The target is the pyrimidine-specific ribonucleoside hydrolase RihB from Burkholderiales.

Target sequence: MDKPLKKIWLDTDPGFDDWLTMLLLGSNPGIEWLGVSVVAGNAPVAITYDNALRIKAHDGLTVPIYRGCEEPLAGVIETAQRILGDSGMPTTGEILPPGAATDAAGHAVDALIAAVRKYPGQITIMAIAPMTNLATALSRAPDIAEKIVEIILMGGSTDQGNHTAAAEFNIYADPEAAAQVFQAGIPLRMFGLNLCRQLLVTNAEVRQLRAIGTPRAQRLAGYLEAYVRIRSADGSVPMPMYDPVVALYLEAPQLFQFQSAHVAIELTGELTRGMTVCEFRVPRRAAINTQVAMLADGPAAIALLMQRLAGILA

Starting binder sequence: SLLEVYQEQWQELQRMLQRLQAQRDEDDDDDDDDEDNEQNEALIAMLQRQLKRIQEEIKELEEEE

This is the structural model for those sequences.
Amino acid sequence: MDKPLKKIWLDTDPGFDDWLTMLLLGSNPGIEWLGVSVVAGNAPVAITYDNALRIKAHDGLTVPIYRGCEEPLAGVIETAQRILGDSGMPTTGEILPPGAATDAAGHAVDALIAAVRKYPGQITIMAIAPMTNLATALSRAPDIAEKIVEIILMGGSTDQGNHTAAAEFNIYADPEAAAQVFQAGIPLRMFGLNLCRQLLVTNAEVRQLRAIGTPRAQRLAGYLEAYVRIRSADGSVPMPMYDPVVALYLEAPQLFQFQSAHVAIELTGELTRGMTVCEFRVPRRAAINTQVAMLADGPAAIALLMQRLAGILA
Amino acid sequence: SLLEVYQEQWQELQRMLQRLQAQRDEDDDDDDDDEDNEQNEALIAMLQRQLKRIQEEIKELEEEE
Repeated sequence: MDKPLKKIWLDTDPGFDDWLTMLLLGSNPGIEWLGVSVVAGNAPVAITYDNALRIKAHDGLTVPIYRGCEEPLAGVIETAQRILGDSGMPTTGEILPPGAATDAAGHAVDALIAAVRKYPGQITIMAIAPMTNLATALSRAPDIAEKIVEIILMGGSTDQGNHTAAAEFNIYADPEAAAQVFQAGIPLRMFGLNLCRQLLVTNAEVRQLRAIGTPRAQRLAGYLEAYVRIRSADGSVPMPMYDPVVALYLEAPQLFQFQSAHVAIELTGELTRGMTVCEFRVPRRAAINTQVAMLADGPAAIALLMQRLAGILA
Repeated sequence: SLLEVYQEQWQELQRMLQRLQAQRDEDDDDDDDDEDNEQNEALIAMLQRQLKRIQEEIKELEEEE
């Protein structure tokens, strides 16, 4: 290989779409996957950590997984369990069997700081969860801000929220943490709800997984079926795919187009807390801190996802 | 329904195209970053292709009735 592998750290709160992201990263020969930090979000951290360990065991991943922050910087976590159920990962079929009780030793924040200090200027962080781990790491070790290459995140929106009318769940779950990350001077690449609505999955994708025919594919298909059914009981309304977009971007950046922006997090507005306020009149009105994903070739991105899953699950 | 989702996508992309074209008229200073101009032109070109593709998908879905 003529070029060095891209060093990746994943910050995640597994969920089902987090699982798809982990599958894509684990099968990508162009990366060195250094570690996984887990945080509360889709469910409390004990549950999201257990989910990550089930995924690691079931899919034979070798990446070290660290348990991270339990609560947002201010207050208590509002999880997505009302939508996603107690496990954070609903299925119409067989659940993932238990994995190990623990994995890598030590707190995820400490491990992330150590990794960035070990490989200064070399690590790209993929952030698909509330940003509590990242903000805590930056607060404890401010020197790492200049040592991180980029943060590629699924979160925020340029228009409508989902958790509230204004706010997207990953930002809303810890908007103080998001504000610290967006203010840290690290280059950001944001895949918000506006982008993710362009990547649509339907019952057709569920049928594609089942057609693979292996036990791994059948199990994943039950989870994808439950996922598609979040919007409609029969799966007739297409469902956006969220977290995998960061891994699809890594593989096929040409499928996505961006605009430069200054993005700030609303912290105090009664109606707007957790909104990602995007100023596109840059650099004139504000300094650029973010590349905001605006457009995707959605069908091509979903086809790539399904092609990669077919290879992984065969 | 898939037709309704595509109709909404078409409207969203059309509004985005109109905004970017208005932005192009405001950003006529040659001292600005040429990379930002190339980024915006690539986005406009991709928007135009996708609007055409989505119109074709909408037409096909309407003909199934």

All structures and binding effects described here are computed, and none has been measured.

## Design 1

Binder residues L2, D36 and A42 graze target P238, S260 and Q257, respectively. Does L2A/D36E/A42R reduce predicted binding?

Prediction: No, it increases it. A2 packs against target P238, E36 brushes target V282, and R42 still only grazes target Q257. Binder Y6 gains packing on target L200. The smaller A2 may let the first helix settle closer, though no mutation is tested alone. This becomes the parent sequence.

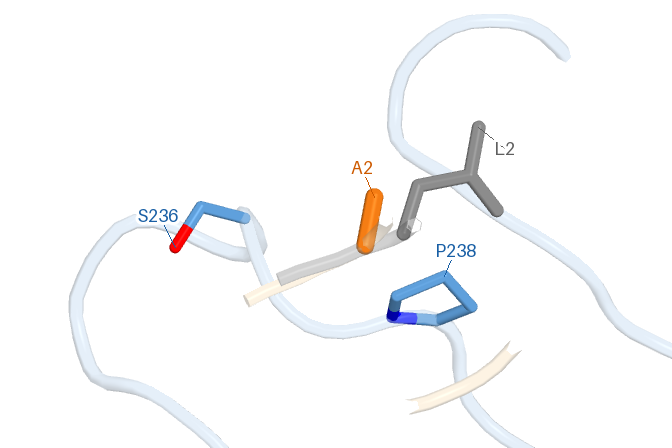
L2A beside target S236 and P238, with the old side chain gray, the new one orange and target residues blue. Only one of the repeated predictions is pictured each time, with dashes for its possible hydrogen bonds; a bond that most other predictions lack is treated as absent in the text.

## Design 2

Binder loop residue D27 has no steady target contact, while L47 in the second helix packs against target L295. How would you characterise the outcome of D27Y/L47A?

Prediction: Improved binding. Y27 makes no lasting contact and A47 only skims target L295, but binder M16 now packs on that leucine and Q23 hydrogen-bonds to target Q259. Trimming position 47 may give its neighbours room. Both mutations join the parent sequence.

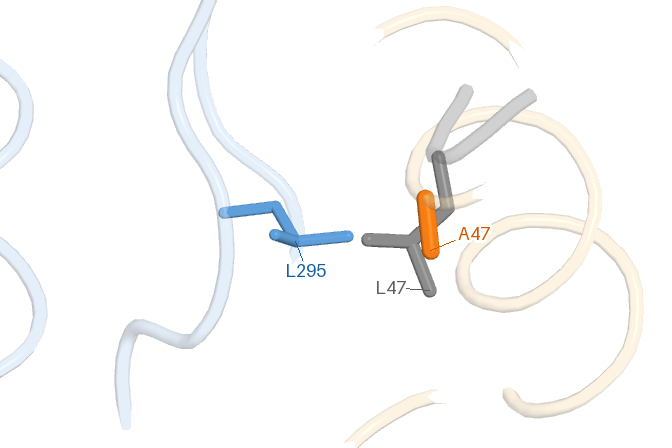
L47A beside target L295.

## Design 3

Binder D30 lies in the loop, without a stable target partner. What does D30E do to binding?

Prediction: It leaves binding about unchanged. E30 keeps the charge and finds no partner either. The parent sequence stays.

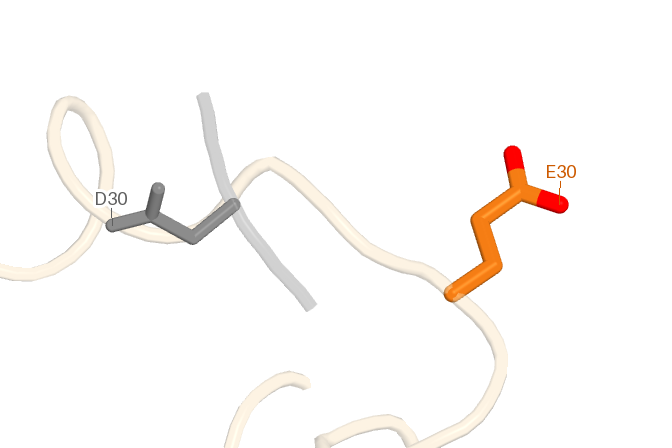
D30E, with the old binder laid onto the new pose and no target residue near enough to draw.

## Design 4

Binder N40, in the second helix, makes no lasting target contact. Up, down or flat: how does N40V affect binding?

Prediction: Up. V40 brushes target Q259, binder E36 gains packing on target I288, and binder Q39 lets go of target F258. Such a light touch hardly explains the gain, though a small nonpolar side chain may help this helix seat itself. N40V enters the parent sequence.

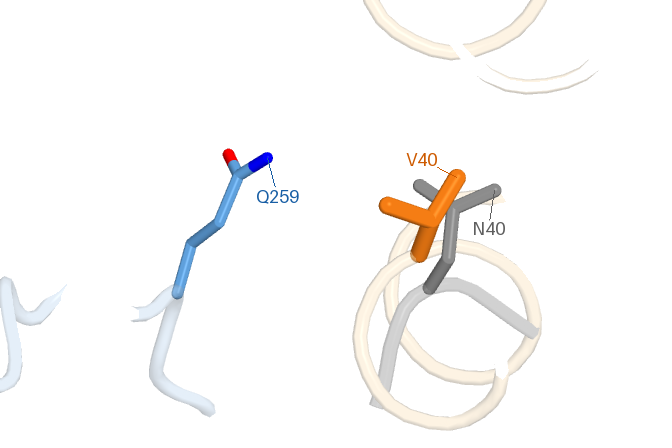
N40V beside target Q259.

## Design 5

Binder Y27 grazes target V282, M46 packs against target Q257, L295 and A296, and A47 skims target L295. Claim: Y27F/M46Y/A47W binds better than the parent sequence. Agree or disagree?

Prediction: Disagree; it binds far worse. No reliable bound arrangement emerges, so the new contacts are unknown. Two adjacent aromatic rings may crowd the surface around target L295. The mutations are dropped.

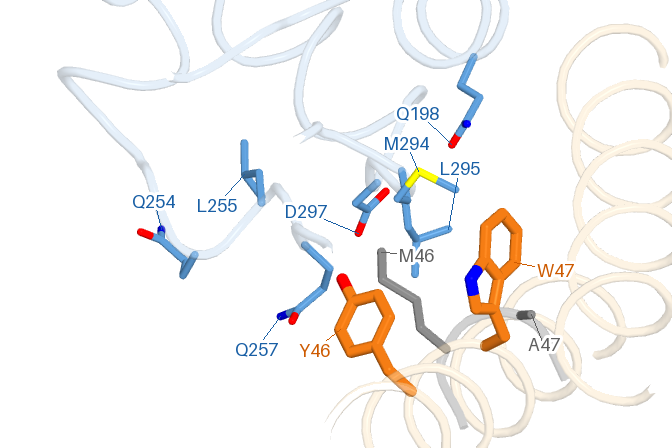
M46Y/A47W near target Q257, M294, L295 and D297.

## Design 6

Binder D33 packs on target P283, and V40 brushes target Q259. Binder Q39 packs on target Q259 and hydrogen-bonds to target Q291 and to both the backbone and side chain of S260. Does D33T/Q39H/V40Q loosen the binder's predicted hold?

Prediction: Yes, the hold is reduced. T33 loses contact, Q40 merely grazes target Q259, and H39 bonds only to the backbone of target F258. A rigid ring probably cannot reproduce the bonds of glutamine's flexible amide, although undoing N40V may also contribute. The parent sequence stays.

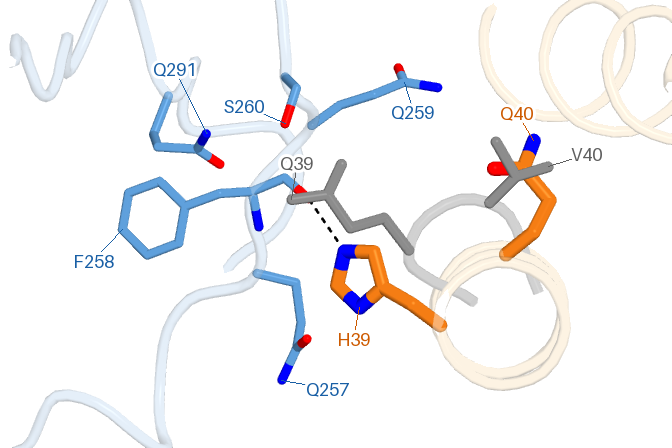
Q39H/V40Q near target F258, Q259, S260 and Q291.

## Design 7

Binder Q23, in the first helix, hydrogen-bonds to target Q259 and the backbone of target F280. Does Q23R reduce predicted binding?

Prediction: No, binding holds. R23 keeps the backbone bond but loses target Q259, while binder E36 gains a hydrogen bond to target S260. The changes may offset each other. Q23R is not kept.

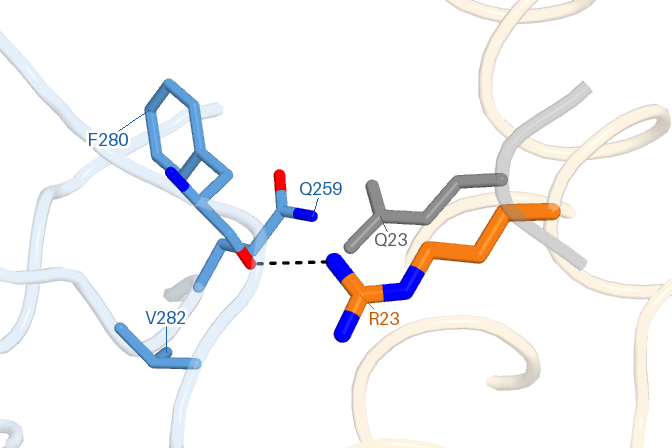
Q23R near target Q259, F280 and V282.

## Design 8

Binder S1 grazes target V237, and L20 grazes target Q259. How would you characterise the outcome of S1T/L20K?

Prediction: Impaired binding. T1 contacts the target much as serine did. K20 packs against and hydrogen-bonds to target Q259, while binder R19 loses its bond there. The new bond may not repay the cost of placing a charge near the nonpolar target M294. Both mutations are dropped.

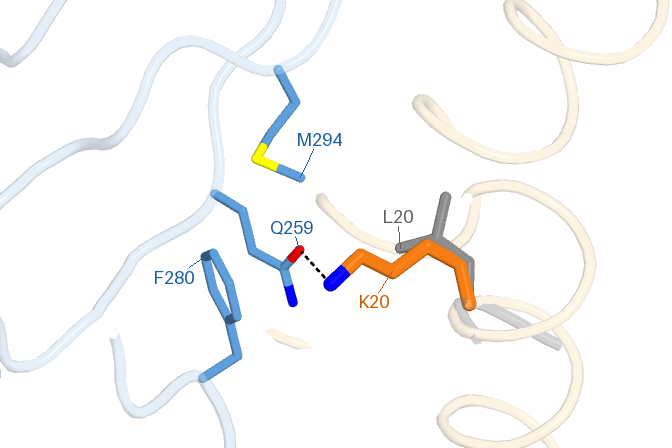
L20K near target Q259, F280 and M294.

## Design 9

Binder Q9 hydrogen-bonds to the backbone of target R197, L20 brushes target Q259, and R53 rests on target P299. What does Q9M/L20P/R53K do to binding?

Prediction: It greatly impairs binding, and the complex cannot be modelled with confidence. Proline is the likeliest cause, since it lacks the backbone hydrogen needed within a helix, but the three effects cannot be separated. The parent sequence stays.

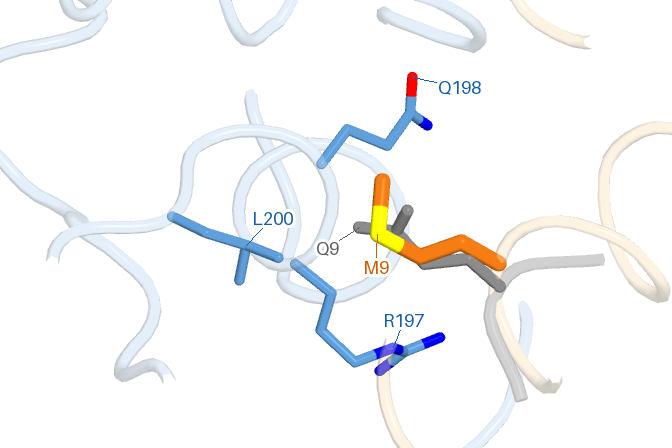
Q9M near target R197, Q198 and L200.

## Design 10

Binder Q23 bonds to target Q259 and F280, and D33 packs on target P283. Binder L43 lies against target Q257, Q259, M294 and L295. Up, down or flat: how does Q23Y/D33M/L43N affect binding?

Prediction: Down. Y23 keeps the target F280 backbone bond and packs on target F280 and R281, while M33 loses contact. N43 hydrogen-bonds to target F258 and Q259 but packs only on L295. Polar bonds seem a poor substitute for leucine's broad packing, though the other mutations may share the cost. None is kept.

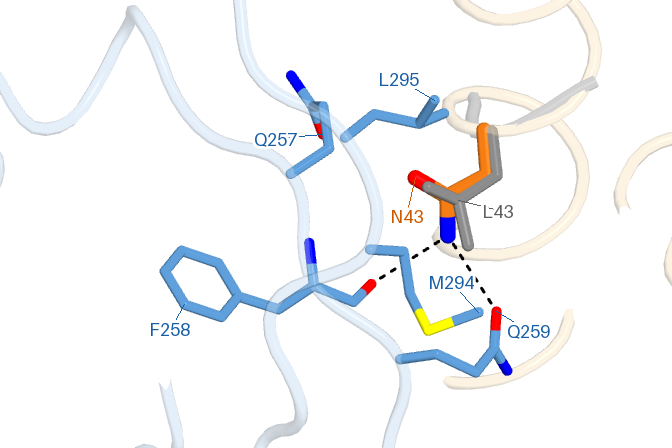
L43N near target Q257, F258, Q259, M294 and L295.

## Design 11

Binder L20 grazes target Q259, N37 has no steady partner, and Q50 hydrogen-bonds to the backbone of target A296. Claim: L20F/N37Q/Q50M binds better than the parent sequence. Agree or disagree?

Prediction: Agree, it binds better. F20 packs on target M294 and L295, M50 packs on target L295 and A296, and Q37 stays free. Covering this hydrophobic patch from both helices plausibly outweighs the hydrogen bonds lost by binder residues 19, 23 and 50. All three mutations join the parent sequence.

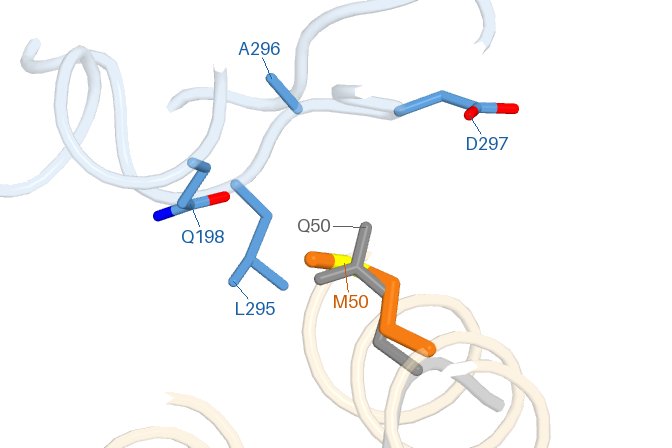
Q50M near target Q198, L295, A296 and D297.

## Design 12

Binder R15 and E35 make no lasting target contact, while Q39 engages target Q259, S260 and Q291. Does R15A/E35Q/Q39D loosen the predicted hold?

Prediction: Yes, the hold is much reduced. None of the new residues contacts the target steadily. Aspartate is shorter than glutamine and its charged side chain cannot donate hydrogen bonds, which probably explains the lost network. The parent sequence stays.

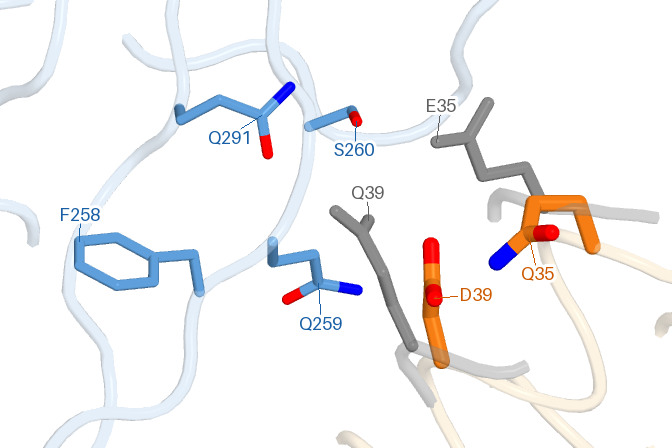
Q39D/E35Q near target F258, Q259, S260 and Q291.

## Design 13

Binder Q23 hydrogen-bonds to target Q259, and Q39 bonds to target S260 and Q291. Does Q23D/Q39D reduce predicted binding?

Prediction: Yes, it reduces it sharply. D23 preserves the bond to target Q259, but D39 again loses every contact. Two large losses sharing Q39D point to position 39. Neither mutation is kept.

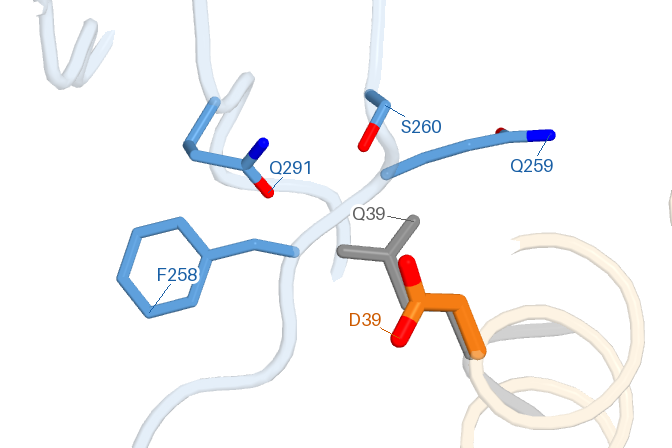
Q39D near target F258, Q259, S260 and Q291.

## Design 14

Binder E12 forms a salt bridge with target R197. How would you characterise the outcome of E12D?

Prediction: Essentially unchanged binding. The shorter D12 loses the bridge and sits near the like-charged target D159. The bridge apparently adds little, perhaps because water competes for both charges. The parent sequence stays.

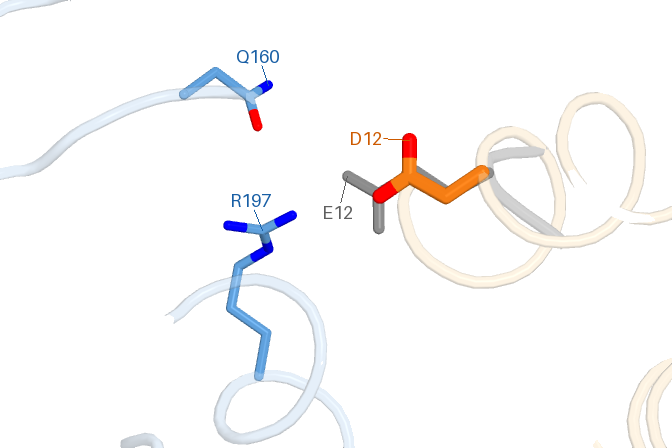
E12D near target Q160 and R197.

## Design 15

Binder A22 and R24, in the first helix, have no stable target partners. What does A22R/R24K do to binding?

Prediction: It leaves binding about the same. Neither new side chain engages the target, which likely explains the tolerance. The mutations are not kept.

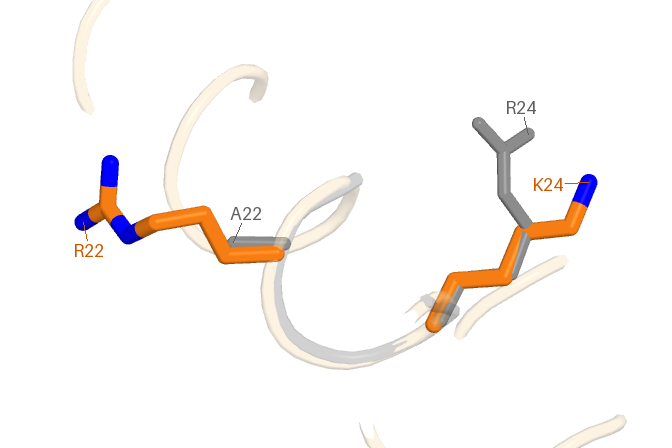
A22R/R24K, with no target residue near enough to draw.

## Design 16

Binder Q9 bonds to the backbone of target R197, L13 skims target L295, and Q23 bonds to target Q259. Up, down or flat: how does Q9Y/L13I/Q23D affect binding?

Prediction: Flat. Y9 trades its hydrogen bond for packing on target Q198, I13 grazes target Q198 and L295, and D23 keeps its bond. New contacts from binder R19 may balance packing lost by M16 and M50. Tolerance of Q23D here further implicates Q39D in design 13. The parent sequence stays.

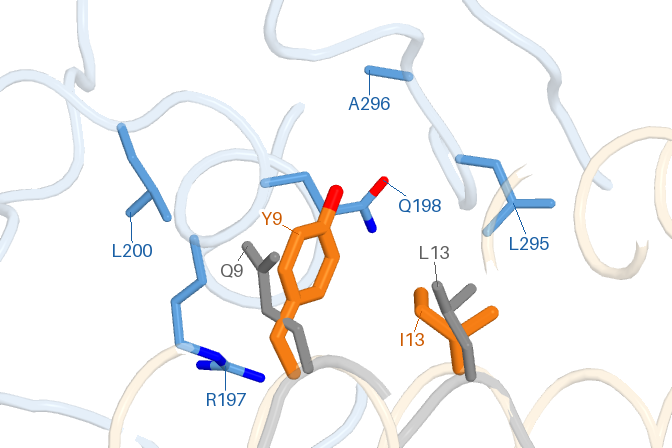
Q9Y/L13I near target R197, Q198, L200 and L295.

## Design 17

Binder Q9 hydrogen-bonds to the backbone of target R197, and loop residue D29 has no steady partner. Claim: Q9Y/D29E binds better than the parent sequence. Agree or disagree?

Prediction: Disagree; it is about equal. Y9 again packs on target Q198, apparently a fair exchange for the bond, and E29 stays free. Neither mutation is kept.

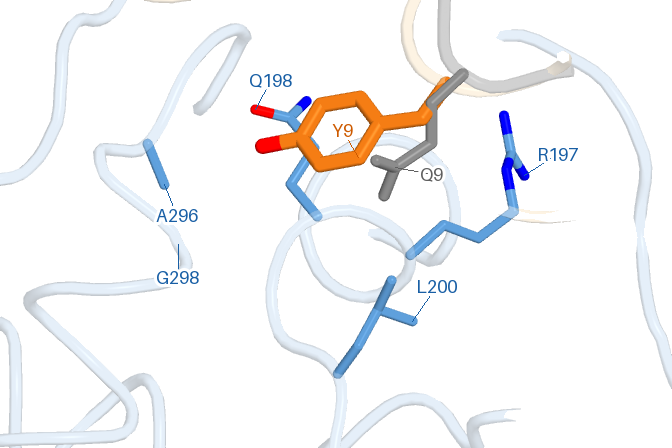
Q9Y near target R197, Q198 and L200.

## What the predictions favor

The best overall is design 11, predicted to bind far better than the start, with a confidently modelled interface. It carries L2A/L20F/D27Y/D36E/N37Q/N40V/A42R/L47A/Q50M.

Final binder sequence: SALEVYQEQWQELQRMLQRFQAQRDEYDDDDDDDEEQEQVERLIAMAQRMLKRIQEEIKELEEEE

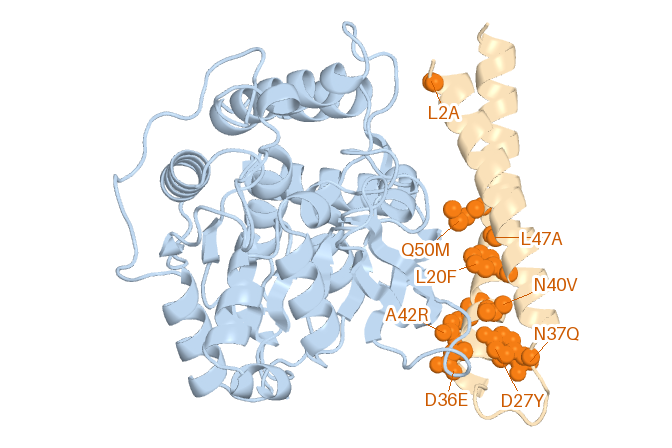
The final complex, with the target pale blue, the binder pale orange and side chains that differ from the start as orange spheres.

The predictions favor nonpolar cover over target M294, L295 and A296, supplied by binder M16, F20, L43, M46 and M50, with a small residue at 47. Beside this patch, they favor glutamine at binder position 39, bonding to target S260 and Q291, and valine at 40, the only improvement isolated by a single mutation. Binder R42 adds a bond to target Q257, while A2, V5 and Y6 cover target P238 and L200.

Binder positions 9, 12 and 23 make polar contacts but tolerate the alternatives in designs 7, 14, 16 and 17. The predictions argue most clearly against aspartate at 39. With less certainty, since these mutations come in groups, they also disfavor histidine at 39, lysine or proline at 20, asparagine at 43, and paired aromatic rings at 46 and 47.